# Side-chain replacements in a minibinder against a Pseudomonas LprI family protein

The target was a lysozyme inhibitor LprI family protein from an unclassified Pseudomonas, or possibly one domain of it.

Target sequence: MVLRSLTGAGMALLLTATGAQAAEDSAAYTQCIDTASSTTLMLTCIQTEHEAQDKRLNAAYKQLMGKLDTEQKQTLRTVQRSWLAYRDANCSFHGSLGGGTLSRVDASMCVKDMTRDRASELEQLANPEG

Starting binder sequence: NDEIKKAITDLYYALAKLAREYFKAKADDIDDAGGDNDEADDKDLIAQMKTQSGLFSIWIQLLAQ

Co-folded model of the target and the binder:
């Protein structure tokens, strides 16, 4: 009764509220990963996409900085340094949970995904109307 | 070899940590001059991000071997 309602609603809301709505991989990545037949091919897809998302992140950071006053710029630098440390620690942790080859794919995908999501977050802050 | 791939992964995260520490220390040295250092600090953070992206690419290339 009540337990079923709370569990179902809570899980559904949490899953839909997380970053799935905020950012997407490129169409090239999606095609690459959908046709990858080995972990080696998956890693190649991840490398290419992360490079693109890192460039996107750098551009978004510069764009947002250009809109900030001095105090806000210092805050964003501090936040971005903390985010880089968090991403690396979080993705190292993700890689530690599994075993073998898939845990290393998971760690590298974690770095790509968090970079993509952060790029989208900074882009939204720089262009709030969309 | 799984042991080698684990060592490569441990090395990547160690190098990423060193990059973060290096560029933070470099930014701190620039900041001793005060508020005119904003552009230099931004260049160092962008350089840090590019360095870590390069380390990531090397890491993946070695894992894919």

All structures and effects on binding were computed rather than measured, with each outcome reflecting how a structure prediction model rated the interface.

## Design 1: A64->I

The replacement A64->I, near the end of the binder's second helix, was predicted to stabilize the complex. Alanine had only grazed the target's T40 and L43, whereas isoleucine packed against both, probably because its longer, branched side chain could fill the gap. Binder S57 and Q61 also gained hydrogen bonds to target Q47, although binder D42 lost its bond to target Y61. This design became the parent, the sequence on which further replacements were made.

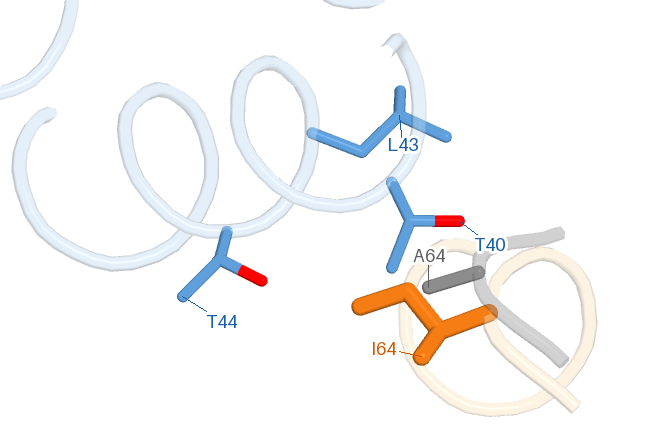
A64->I beside target T40, L43 and T44, with the old side chain in gray, the new one in orange and target residues in blue. Each close-up shows one of several predicted models, with close polar atoms joined by dashes; a bond that most other predictions lack is treated as absent in the text.

## Design 2: S53->K

S53->K, midway along the second helix, was predicted to destabilize the complex. Serine had formed a hydrogen bond to target D54. Lysine instead lay against target H50 and D54 and made a salt bridge with E51. An ion pair at the tip of a flexible side chain apparently did not repay the loss of a compact polar contact, and the parent kept S53.

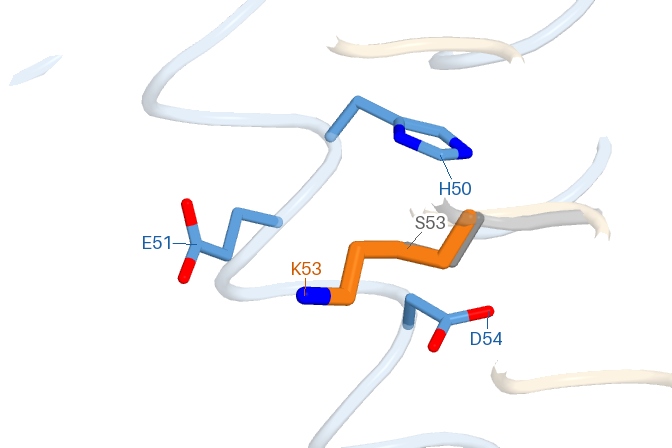
S53->K with target H50, E51 and D54.

## Design 3: D38->H

With D38->H, early in the second helix, the complex was predicted to be strongly destabilized. The parent's aspartate formed a salt bridge with target R77, which a mostly neutral histidine would be unlikely to maintain. That explanation remained an inference, because the variant could not be placed reliably on the target. D38 stayed.

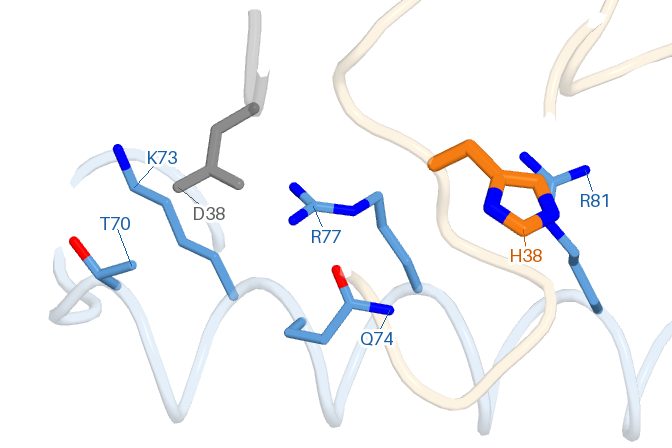
D38->H laid onto the parent's pose, near target K73, Q74, R77 and R81.

## Design 4: Q61->H

A large destabilization was predicted for Q61->H, late in the second helix. Glutamine had rested on target Q47 and hydrogen-bonded to it, while histidine hardly reached it. The rigid ring may have been unable to reproduce the geometry of the flexible amide. Among other shifts, binder S53 lost its hydrogen bond to target D54. The replacement was dropped.

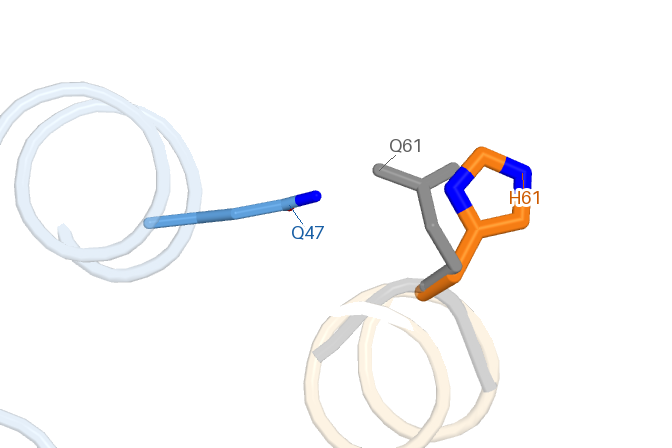
Q61->H next to target Q47.

## Design 5: F23->I

In the first helix, F23->I was predicted to destabilize the complex severely. Phenylalanine had only brushed target R81, and isoleucine made no lasting target contact. Binder Q48 also lost its hydrogen bond to that arginine. These small changes did not readily explain so large an effect, though the ring may have supported the binder's own fold. The parent retained F23.

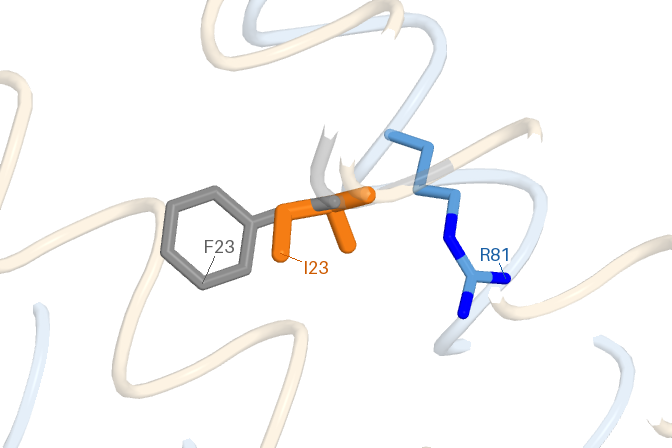
F23->I near target R81.

## Design 6: D41->Q

D41->Q, in the second helix, was predicted to stabilize the complex. Both side chains packed against target R77, so the contacts offered no explanation. Glutamine generally suits a helix better than aspartate, and it may also have eased repulsion within this very acidic stretch of the binder. The design became the new parent, carrying Q41 and I64.

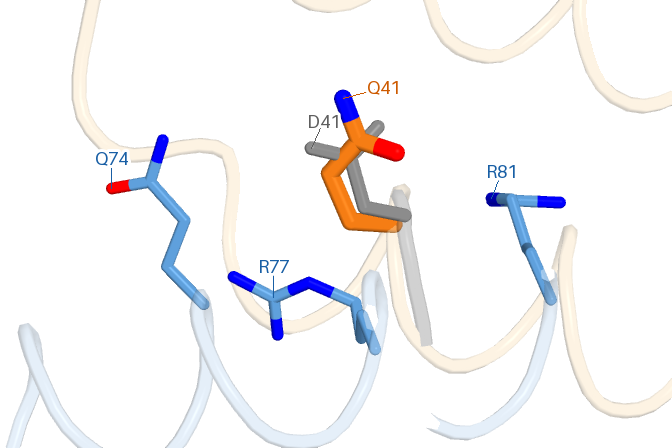
D41->Q with target Q74, R77 and R81.

## Design 7: D42->F

At the next position, D42->F was predicted to destabilize the complex greatly. Aspartate had lain against target M65 and formed a salt bridge with R77. No trustworthy binding pose emerged for the variant, but phenylalanine removed the charge and added considerable bulk, either of which could have been costly. D42 was kept.

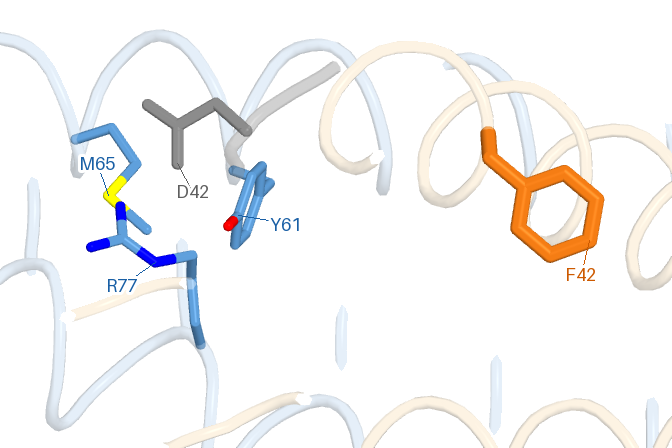
D42->F superimposed on the parent's pose, with target Y61, M65 and R77.

## Design 8: D44->E

D44->E left the predicted stability of the complex about the same. The second-helix aspartate had formed a salt bridge with target R81, whereas glutamate found no steady partner. Binder Q48 also lost its hydrogen bond to R81, while binder D38 gained contact with target K73. The polar links to R81 therefore seemed dispensable or easily offset. The parent did not change.

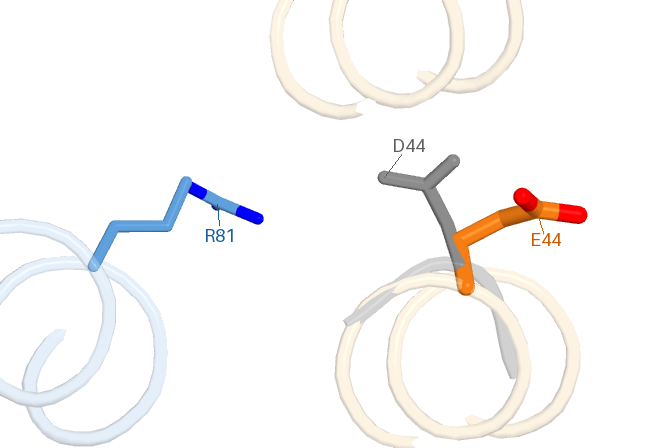
D44->E beside target R81.

## Design 9: S53->N

S53->N was predicted neither to stabilize nor to destabilize the complex appreciably. Asparagine stayed against target D54 but made its hydrogen bond to target H50 instead. Taken with the lysine result, this suggested that the site suited a compact polar residue, with some freedom in the choice of partner. Serine remained in the parent.

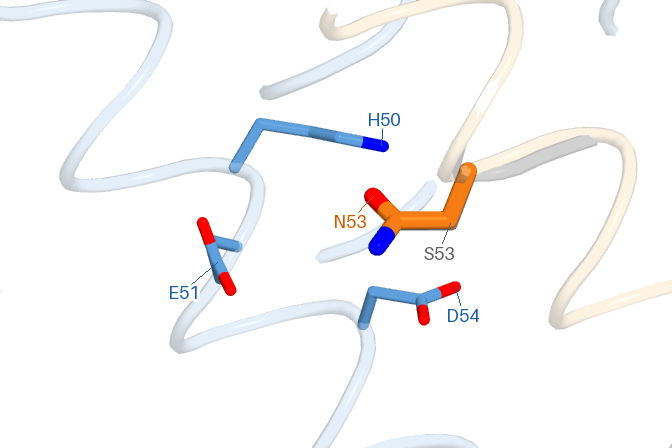
S53->N among target H50, E51 and D54.

## Design 10: L45->K

The prediction for L45->K, in the second helix, was a sharply destabilized complex. Leucine had nestled among target Y61, R77, Q80 and R81, where an aromatic ring and the carbon stems of long side chains offered a nonpolar surface. The variant's pose was too uncertain to interpret, but lysine would probably have buried a positive charge beside the arginines. L45 was retained.

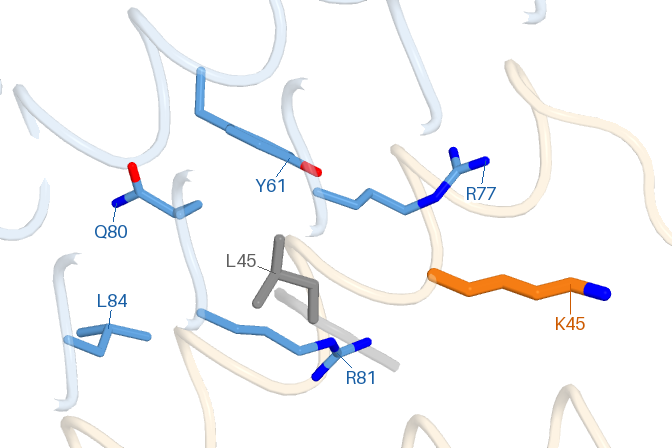
L45->K laid onto the parent's pose, with target Y61, R77, Q80, R81 and L84.

## Design 11: W59->Y

Little change in stability was predicted for W59->Y, in the second helix. Tryptophan had packed against target A107 and S108, while the smaller tyrosine only skimmed R104 and S108. Elsewhere, binder R20 gained packing against target D88. The full tryptophan ring did not appear essential, but tyrosine offered no clear advantage and was not carried forward.

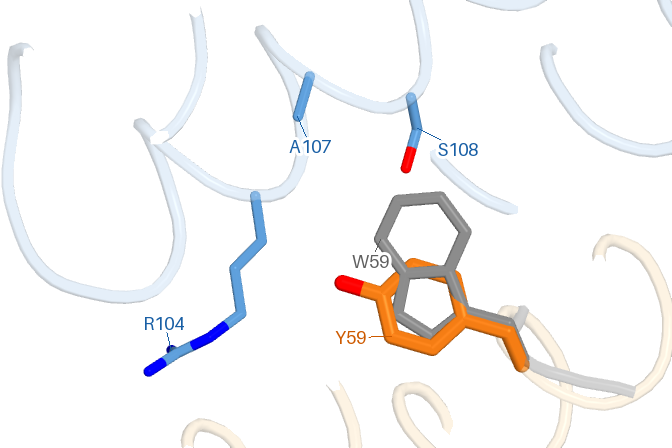
W59->Y with target R104, A107 and S108.

## Design 12: L63->F

L63->F, near the binder's C-terminus, was predicted to destabilize the complex. Leucine had contacted target L43 and R104, and phenylalanine kept only R104. That arginine also lost its salt bridge with binder D2 and came close to the positively charged binder K5. The larger, flat ring seemed to fit poorly and disturb its neighbors, so L63 stayed.

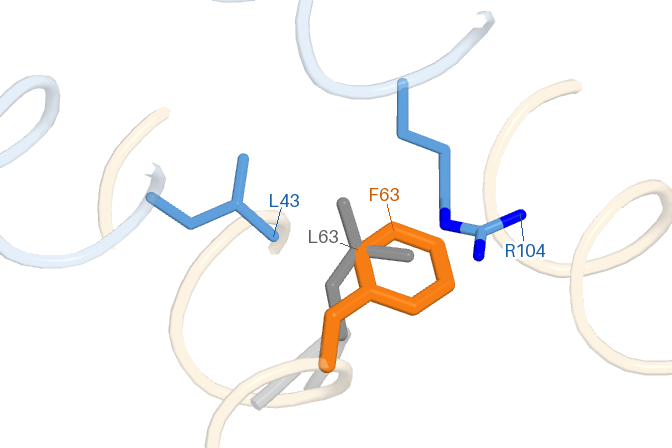
L63->F beside target L43 and R104.

## Design 13: T9->D/D42->I

Together, T9->D/D42->I were predicted to destabilize the complex strongly. In the parent, T9 on the first helix made only glancing contact with target R104, while D42 touched target M65 and paired with R77. The variant had no dependable pose. Loss of the salt bridge was a plausible cause, but the effects of the two replacements could not be separated. Neither was kept.

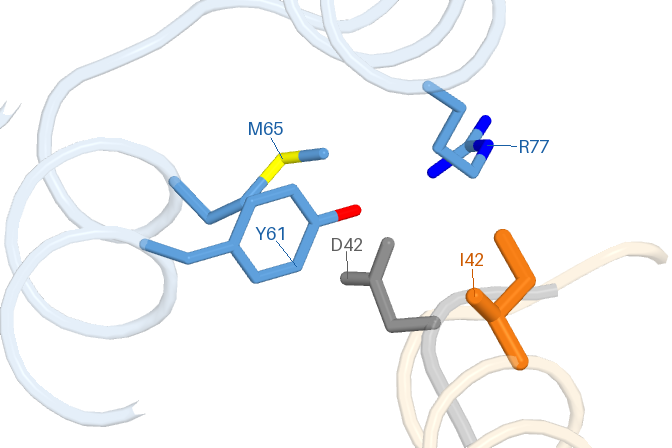
D42->I overlaid on the parent's pose, with target Y61, M65 and R77.

## Design 14: D42->M

D42->M was predicted to cause a major destabilization of the complex. Methionine could not replace the salt bridge to target R77, and again the binder could not be positioned with confidence. Aromatic, branched and flexible hydrophobic residues had now all fared badly here, although isoleucine was never tried alone. The missing negative charge was the simplest shared explanation, and the parent kept its aspartate.

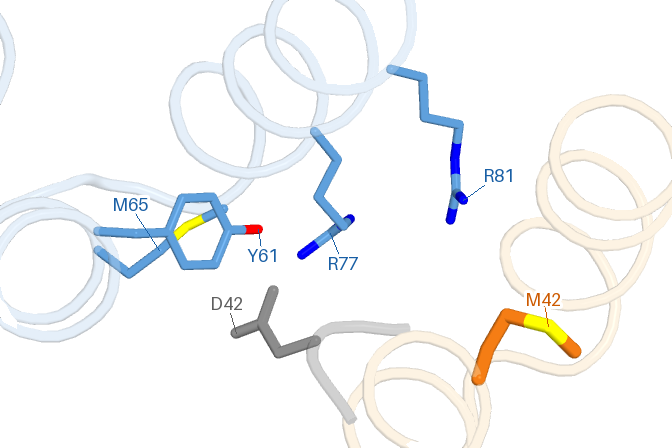
D42->M laid onto the parent's pose, with target Y61, M65, R77 and R81.

## Design 15: Y13->F/I46->D

The pair Y13->F/I46->D was predicted to stabilize the complex. On the first helix, tyrosine had packed against target D88 and S92 and hydrogen-bonded to the S92 backbone. Phenylalanine gave up that bond but extended its packing to target C91 and A107. On the second helix, isoleucine had rested on target Y61 and K62, whereas aspartate only grazed K62.

Losing the hydroxyl may have let the ring settle closer, and the new acid may have suited the nearby lysine, but neither replacement was tested alone. Both joined Q41 and I64 in the new parent.

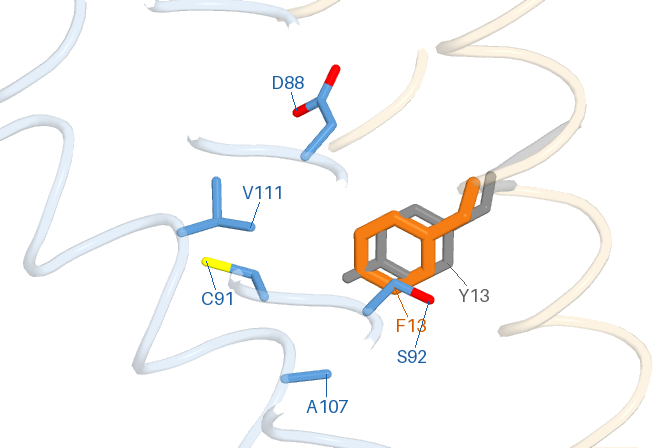
Y13->F with target D88, C91, S92, A107 and V111.

## Design 16: Q52->R

Predicted stability was essentially unchanged by Q52->R, in the middle of the second helix. Glutamine's hydrogen bond to target D88 gave way to a salt bridge, but the arginine also sat near the positive charge of target R87. Attraction and repulsion may have roughly canceled. Q52 remained in the parent.

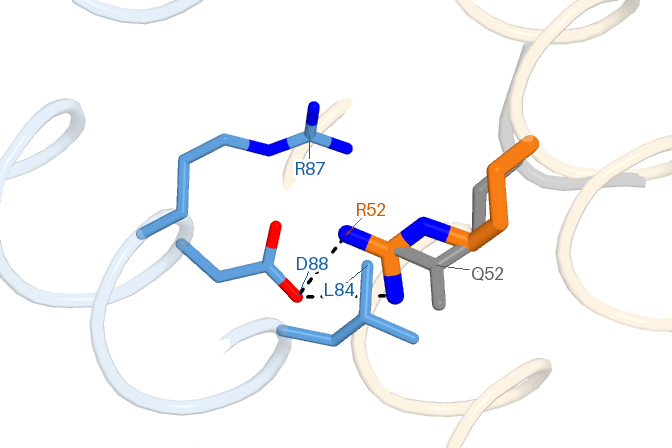
Q52->R near target L84, R87 and D88.

## Design 17: I60->M

I60->M, in the second helix, was predicted to leave the complex about as stable as before. Methionine preserved the packing against target L43 and Q47 and also reached S108. However, binder S57 and Q61 lost their hydrogen bonds to target Q47, which may have offset the added contact. The parent kept isoleucine.

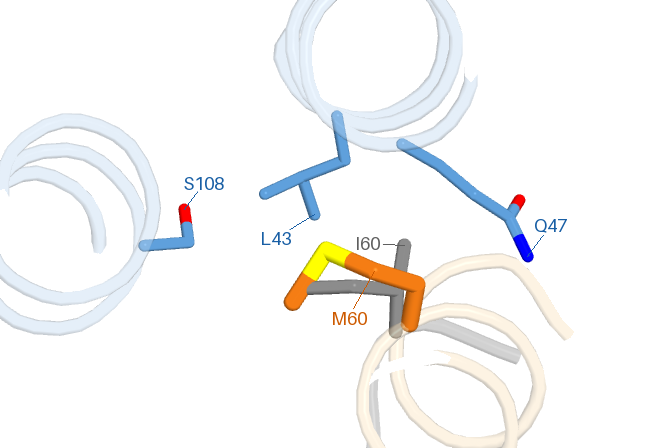
I60->M with target L43, Q47 and S108.

## Design 18: F13->E

F13->E had no clear effect on the predicted stability of the complex. Glutamate exchanged the ring's packing against target D88, C91, S92 and A107 for a hydrogen bond to S92. The position apparently accepted polar as well as nonpolar contact, a further reason not to credit the gain in design 15 to ring packing alone. F13 was retained.

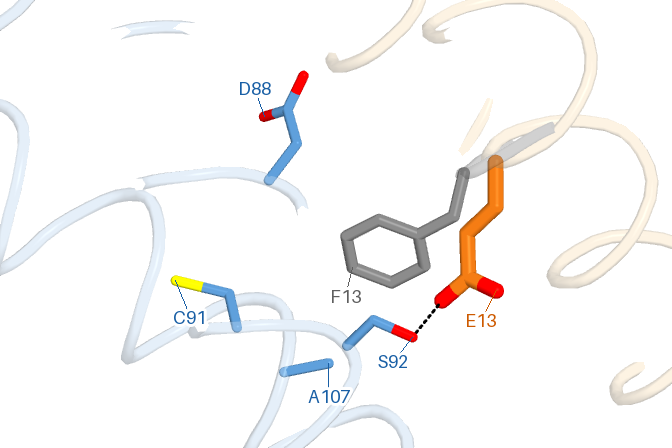
F13->E among target D88, C91, S92 and A107.

## Design 19: Y12->W

Y12->W, in the first helix, was predicted to destabilize the complex. Tyrosine had lightly touched target D88 and V111, and tryptophan packed more fully against V111. The contacts did not account for the outcome, though the larger ring may have been harder to accommodate. The parent was left as it stood.

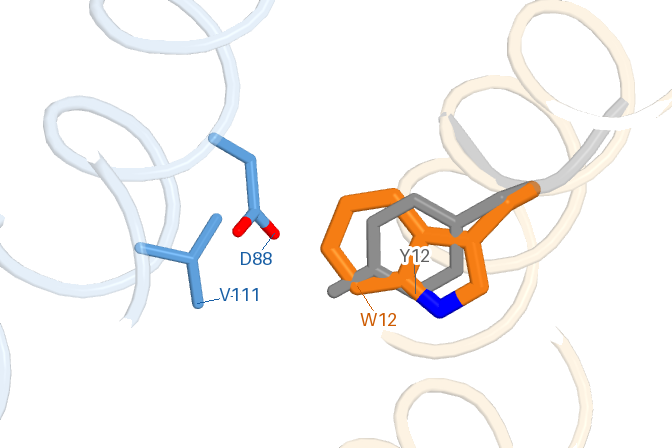
Y12->W beside target D88 and V111.

## The resulting binder

Design 15 was the best overall, differing from the start by Y13->F/D41->Q/I46->D/A64->I. Its interface was modeled with confidence, and its complex was predicted to be far more stable than the starting one.

Final sequence: NDEIKKAITDLYFALAKLAREYFKAKADDIDDAGGDNDEAQDKDLDAQMKTQSGLFSIWIQLLIQ

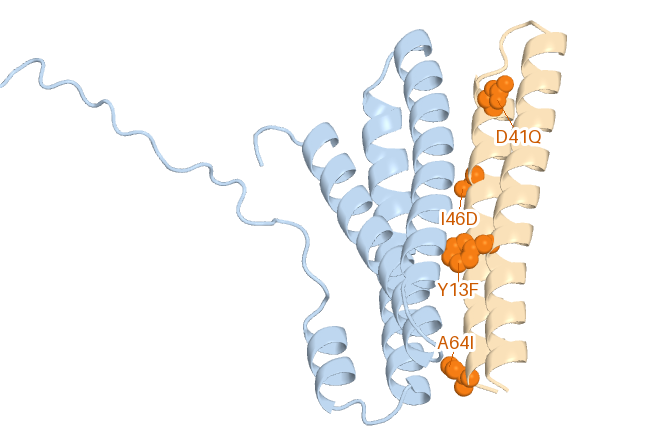
The whole final complex, with the target in pale blue, the binder in pale orange and the side chains that differ from the start as orange spheres.

## What the predictions favored against this target

Around target R77, the predictions favored negative charge next to hydrophobic packing. Binder D38 and D42 supplied the salt bridges, and L45 lay between target Y61 and the arginines. Every design that removed one of those acids or put a charge at position 45 was predicted to be far less stable. Nearby, neutral glutamine was preferred to aspartate at binder position 41, and D46 was favored in combination with F13.

Around target T40, L43 and Q47, the predictions favored aliphatic side chains on the binder: isoleucine or methionine at 60, leucine at 63 and isoleucine over alanine at 64, with glutamine at 61 for hydrogen bonding. Between these patches, binder position 53 suited a small polar residue. Binder R20, M49 and F56 also contacted the target, but their preferences went untested. Positions 13, 44, 52 and 59 each tolerated an alternative without a clear gain.

The predictions argued against bulkier rings at binder positions 12 and 63, lysine at 53, histidine at 61 and isoleucine in place of F23, even though that phenylalanine scarcely met the target.